# Side-chain swaps in a nanobody against an actinomycete acetyltransferase

Target, an acetyltransferase from Actinomycetes: MTQDDTTWRLMREDVLLGTITVEDTDFPWMYGRFTAEPAFAEVKPWFDAVRETMAAEVYDQRFDAAYAPIARTLTLVSPSGPVADFLLHIDGTTAWFR

Starting nanobody, numbered sequentially along the chain: QVQLVETGGGLVQAGGSLRLSCATSGFTEDILKAGWYRQAPGKERELVASIVSPTDMWYADSVKGRFTISRDNAKNTISLEMNSLKPDDTAVYYCNIKVRYRKGRDNWGQGTQVTVSS

All structures and binding outcomes here are computed, and none is an experimental measurement.

## Trial 1

V52F + T55E + R105H is expected to hurt binding relative to the starting design, which serves as the template. The swaps add an aromatic ring and an acid to CDR2 and remove an arginine from CDR3. Neither nanobody can be placed reliably on the target, so contacts offer no explanation.

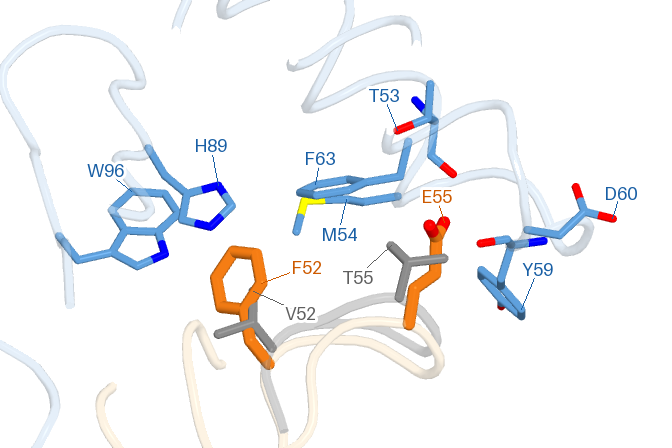
V52F and T55E near target Tyr59, Phe63 and His89, with old side chains gray, new ones orange and target residues blue. Only one of the repeated predictions is pictured each time, with dashes for its possible hydrogen bonds; only those that persist from model to model count as bonds in the text.

## Trial 2

With L32W + P54K + D56N, predicted binding is reduced. CDR1 gains a bulky indole, while CDR2 loses a rigid proline and becomes more positive. The binding mode stays uncertain, and the three effects cannot be separated.

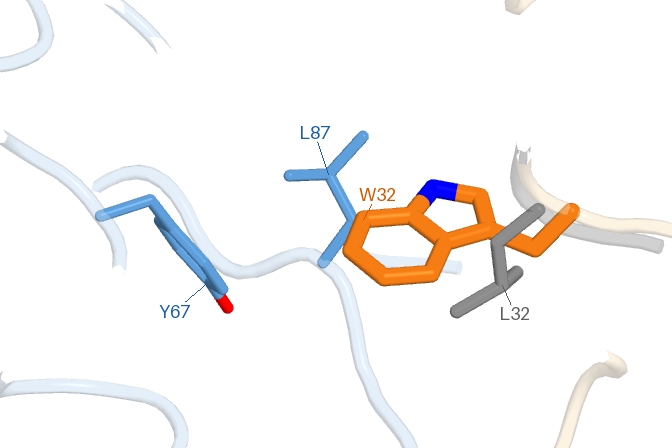
L32W near target Tyr67 and Leu87, with the old binder laid onto the new pose.

## Trial 3

K33R + K98G + R105S lowers predicted binding. CDR1 keeps its charge, but CDR3 gives up two basic side chains. That could be unfavorable against an acid-rich target, although no dependable model of the complex supports the inference.

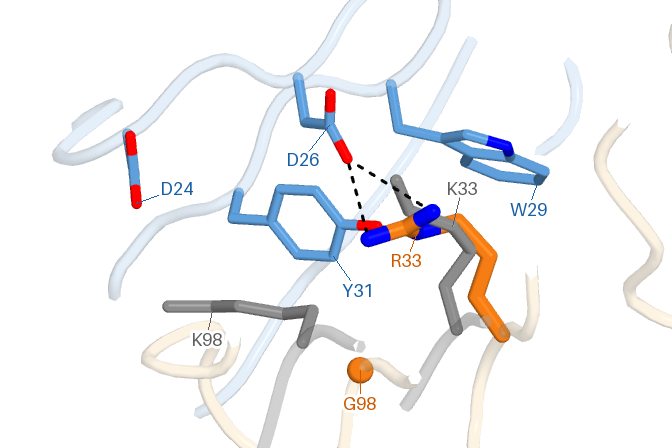
K33R and K98G with target Asp24, Asp26, Trp29 and Tyr31.

## Trial 4

K33R alone is also expected to hurt. Replacing this CDR1 amine with a broader guanidinium group is thus unfavorable even with CDR3 intact, for reasons the unresolved interface does not reveal.

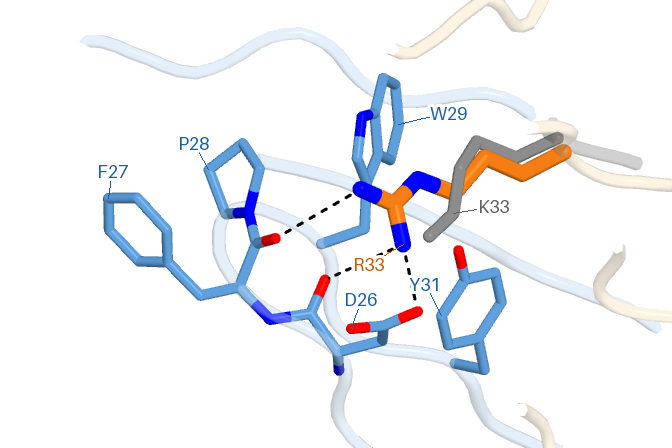
K33R with target Asp26, Trp29 and Tyr31.

## Trial 5

For S50K + T55I + K103Y, predicted binding falls. Two small CDR2 hydroxyl side chains become a long cation and a branched hydrocarbon, and a CDR3 lysine becomes aromatic. No clear docking arrangement emerges to show which change matters.

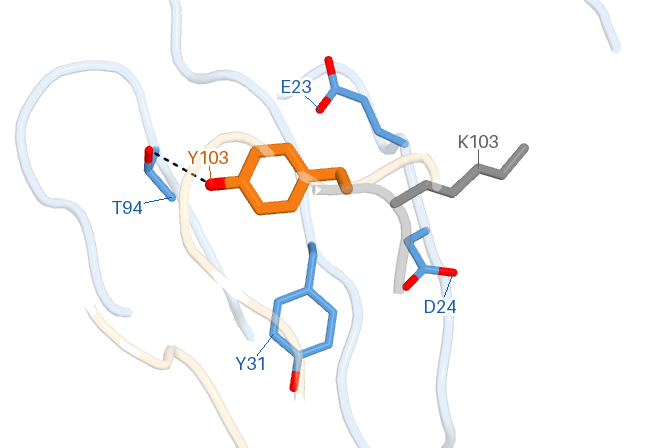
K103Y with target Glu23, Asp24, Tyr31 and Thr94.

## Trial 6

V52M reduces predicted binding. This CDR2 position stays hydrophobic but becomes longer and more flexible, and the nanobody's placement remains in doubt.

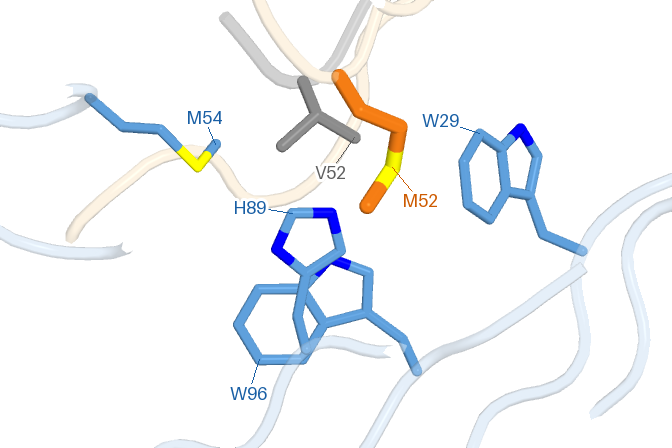
V52M with target Trp29, Met54, His89 and Trp96.

## Trial 7

M57S is expected to weaken binding. A small polar side chain replaces a hydrophobic one in CDR2, with no trustworthy contacts on either side of the comparison.

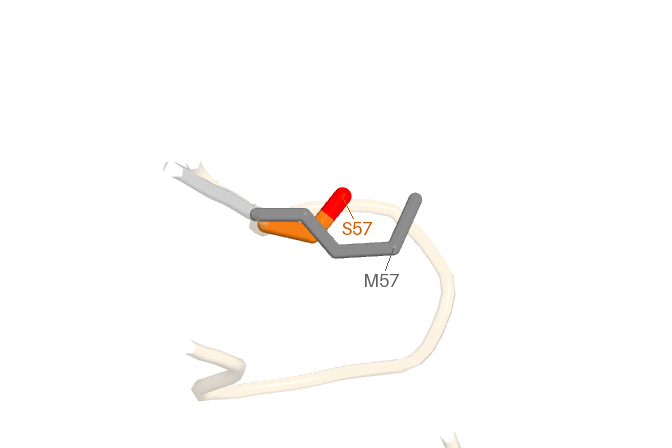
M57S, with no target residue close enough to be drawn.

## Trial 8

Predicted binding drops with G104I. Isoleucine restricts backbone shapes that glycine allows, which might hinder CDR3, but the complex is too uncertain to tell.

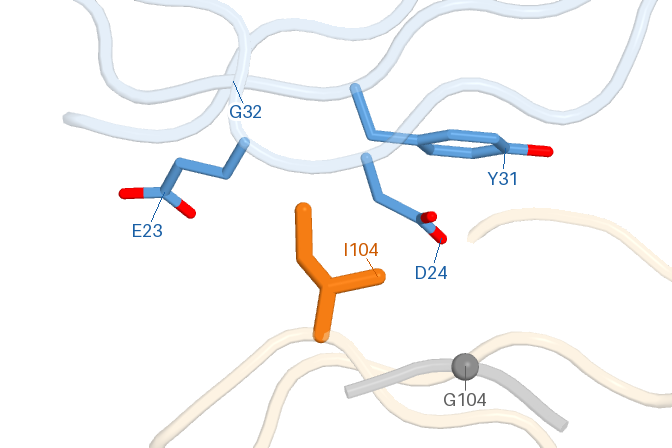
G104I near target Glu23, Asp24 and Tyr31, with the old binder laid onto the new pose.

## Trial 9

D56N, now on its own, is expected to hurt. It removes a negative charge from CDR2 while keeping nearly the same shape, so the charge may be useful. No partner can be assigned at this stage, and the starting design remains the template.

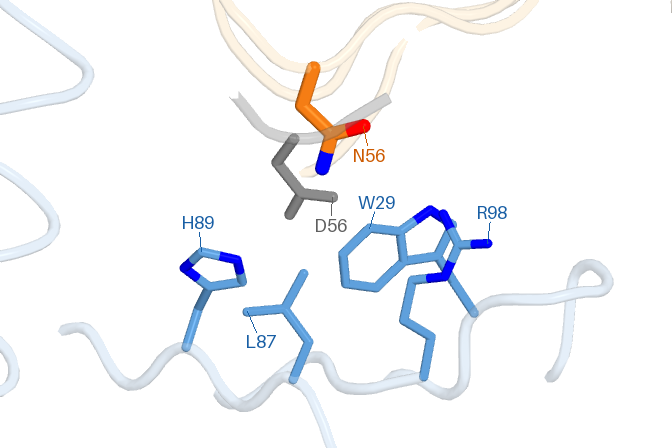
D56N with target Leu87, His89 and Arg98.

## Trial 10

With R100G, predicted binding is improved, and this variant becomes the template. The nanobody now takes a defined position on the target, although its Gly100, in CDR3, makes no persistent contact there. The benefit is therefore probably indirect: removing a bulky side chain, or freeing the backbone, may let neighboring residues settle against the target.

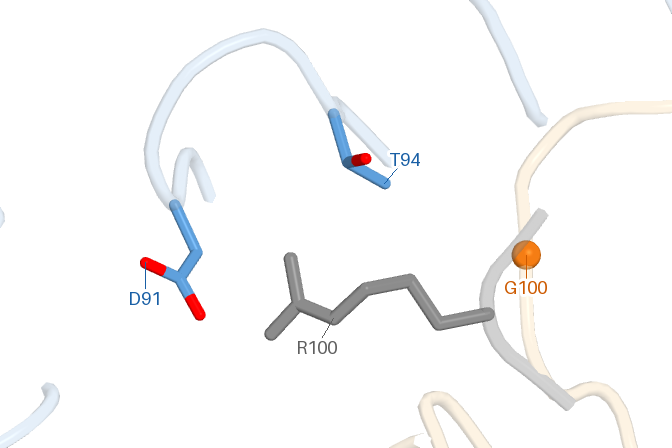
R100G with target Asp91 and Thr94.

## Trial 11

T55K is expected to help. In CDR2, the binder's Thr55 rests against the target's helical Phe63. Lysine keeps that contact, also reaches target Tyr59, and forms a salt bridge with target Asp64. The site appears to suit a long basic residue, whose hydrocarbon stem can lie along aromatic rings while its tip meets an acid. The earlier glutamate and isoleucine lack that combination, but neither was tested alone. Lys55 joins Gly100 in the template.

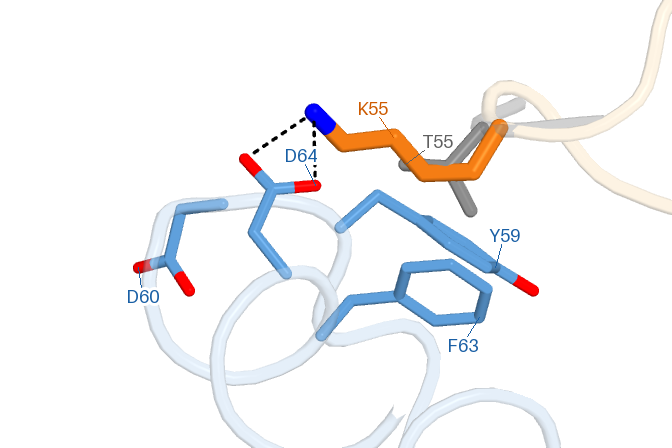
T55K with target Tyr59, Phe63 and Asp64.

## Trial 12

V52M, repeated on this template, sharply reduces predicted binding. The binder's Val52 sits against Trp29 and His89 on the target's strands, whereas the methionine variant has no reliable placement. Methionine is unfavorable in both backgrounds, suggesting that this spot needs a compact shape as well as hydrophobicity.

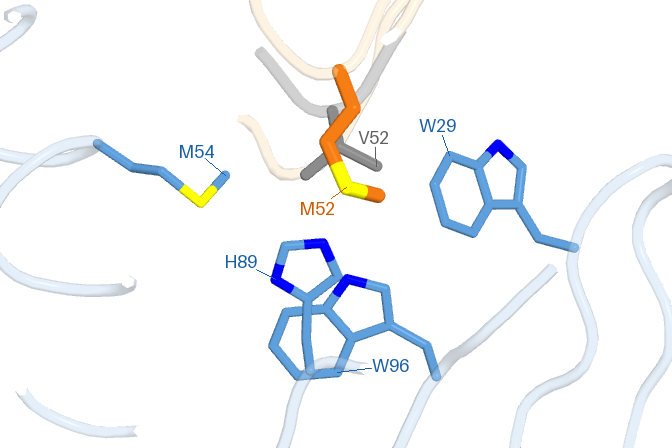
V52M with target Trp29, Met54, His89 and Trp96.

## Trial 13

L32K + S53L + Y101H is expected to hurt badly. In the template, binder Leu32 touches target Thr94 and Trp96 and makes a backbone hydrogen bond to the latter. Binder Ser53 meets target Tyr59, and binder Tyr101 spreads across target Glu23, Tyr31, Gly32, Arg33 and Thr94.

The variant no longer docks convincingly. A charge beside the target's tryptophan, extra bulk at position 53 or a smaller ring at 101 could each be responsible.

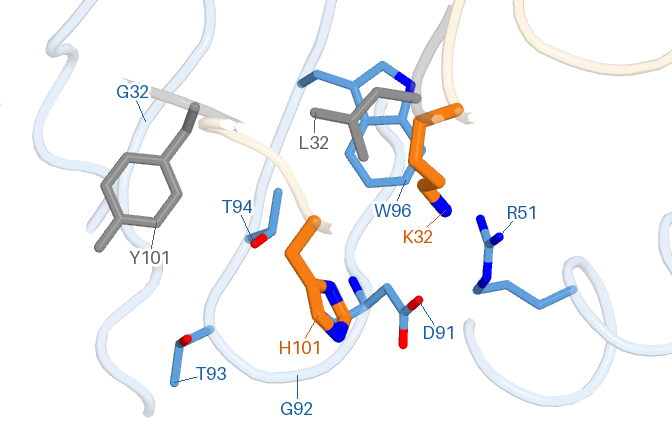
Y101H and L32K near target Gly32, Thr94 and Trp96, with the variant laid onto the earlier design's pose.

## Trial 14

Retested here, K33R causes a large fall in predicted binding. Binder Lys33 lies against target Trp29 and hydrogen-bonds to target Tyr31. Arginine keeps the first contact, loses the second, and forms a salt bridge with target Asp26.

Elsewhere, binder Asp30 gains a salt bridge with target Arg51, and binder Leu32 and Lys98 gain contacts with target Tyr31 and Asp24, respectively. However, the binder's framework Tyr37 leaves target Asp26, and its Trp58 leaves target Arg98. The larger head group may displace its neighbors at a cost that the new salt bridges do not repay.

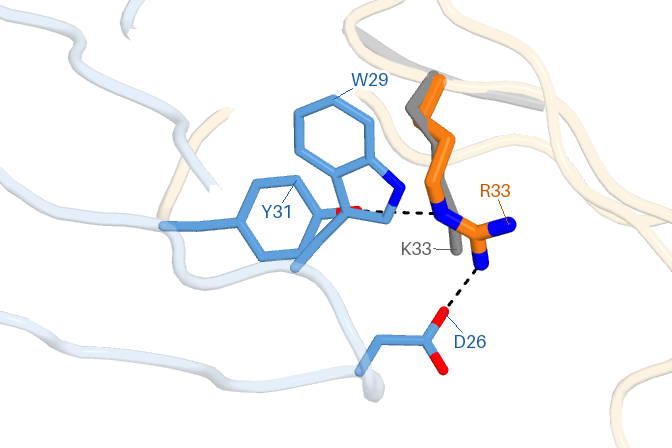
K33R with target Asp26, Trp29 and Tyr31.

## Trial 15

Predicted binding is reduced by P54F. Binder Pro54 touches Tyr59 in a target loop, and phenylalanine extends the contact to target Val58. Binder Lys33 gains a salt bridge with target Asp26, and binder Lys98 gains contact with target Asp24. Against this, binder Trp58 parts from target Phe27, and binder Arg102 loses its salt bridge with target Glu23. Proline may hold CDR2 in a shape that serves the wider interface better than extra local contact does.

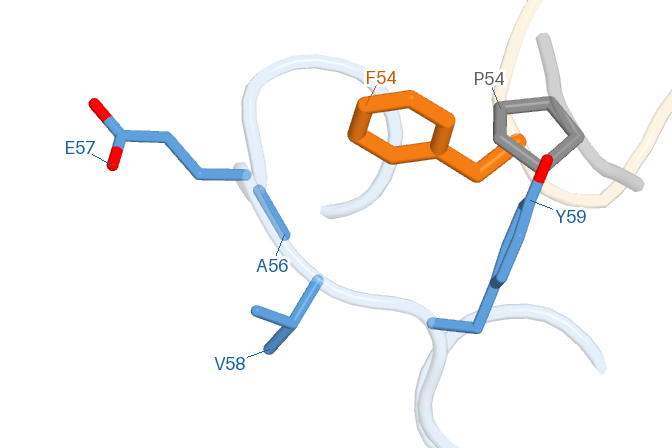
P54F with target Glu57, Val58 and Tyr59.

## Trial 16

K103H is expected to hurt severely. Binder Lys103, in CDR3, lies against target Asp24, and with histidine the complex loses its defined arrangement. Histidine is shorter and mostly neutral, so it probably complements this acidic strand poorly. The tyrosine tried there among other swaps also lacks a positive charge.

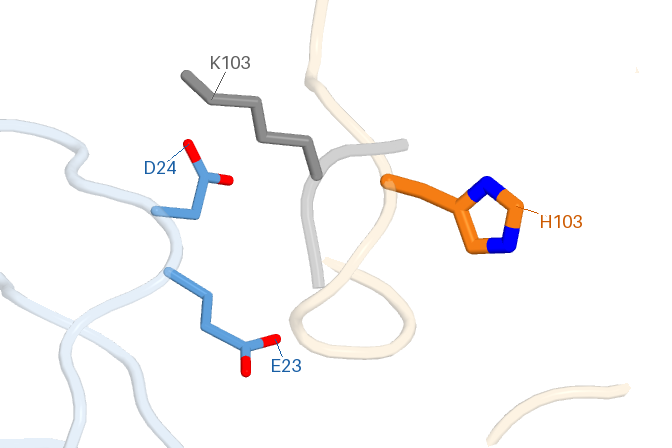
K103H with target Glu23 and Asp24.

## Trial 17

K55R + M57I + K98R improves predicted binding, and all three swaps enter the template. Binder Arg55 retains lysine's contacts with target Tyr59, Phe63 and Asp64 and adds a hydrogen bond to the Tyr59 backbone. Binder Ile57 preserves methionine's backbone hydrogen bond to target Arg98. The binder's own Arg98 keeps the salt bridge with target Asp24 and the contact with target Tyr31, and now also nestles against Asp24.

Binder Leu32 gains contact with target Tyr31, while binder Lys33 loses its hydrogen bond to that residue, and binder Asp106 comes close to the like-charged target Asp24. The arginines' added interactions plausibly outweigh these costs, but no swap is isolated.

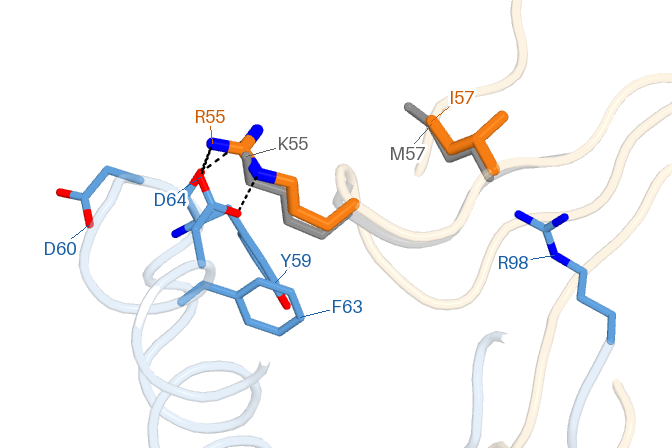
K55R and M57I with target Tyr59, Phe63, Asp64 and Arg98.

## What the predictions favor

The best design carries T55R + M57I + K98R + R100G relative to the start. Its predicted binding is greatly improved, and its interface is modelled with moderate confidence.

Final sequence: QVQLVETGGGLVQAGGSLRLSCATSGFTEDILKAGWYRQAPGKERELVASIVSPRDIWYADSVKGRFTISRDNAKNTISLEMNSLKPDDTAVYYCNIRVGYRKGRDNWGQGTQVTVSS

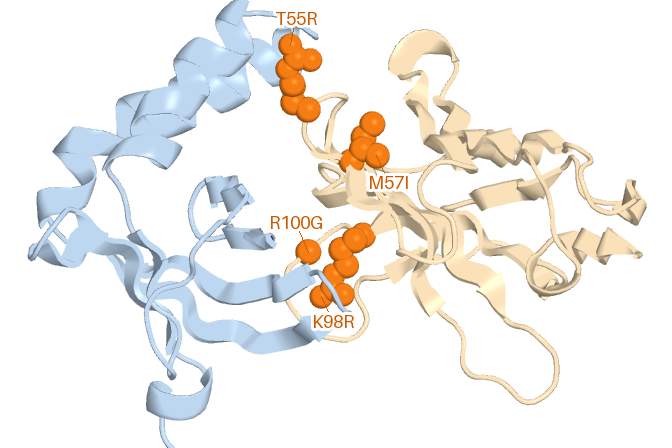
The whole final complex, with the target pale blue, the binder pale orange and side chains that differ from the start as orange spheres.

The predictions favor long basic side chains facing the target's acids. Binder Arg98 and Lys103 pair with target Asp24, binder Arg102 with Glu23, and binder Arg55 with Asp64 beside the rings of Tyr59 and Phe63. Positive charge is not favored everywhere: glycine does better than arginine at binder position 100, and binder Asp56 pairs with target Arg98 and hydrogen-bonds to His89.

The target's aromatic surface appears to need closely fitted partners. Binder Val52 meets Trp29 and His89, Leu32 meets Trp96, Pro54 meets Tyr59, Trp58 covers Phe27 and Pro28, and Tyr101 spans the strands around Tyr31. Hydrogen bonds from binder Tyr37 to target Asp26 and from binder Ser50 to target Trp29 supplement this fit.

The swaps to avoid, by these predictions, are arginine at binder position 33, methionine at 52, phenylalanine at 54 and histidine at 103. Asparagine at 56, serine at 57 and isoleucine at 104 are also disfavored, though only tested before the interface was defined. An added contact or salt bridge is a poor guide when it comes at the expense of existing ones.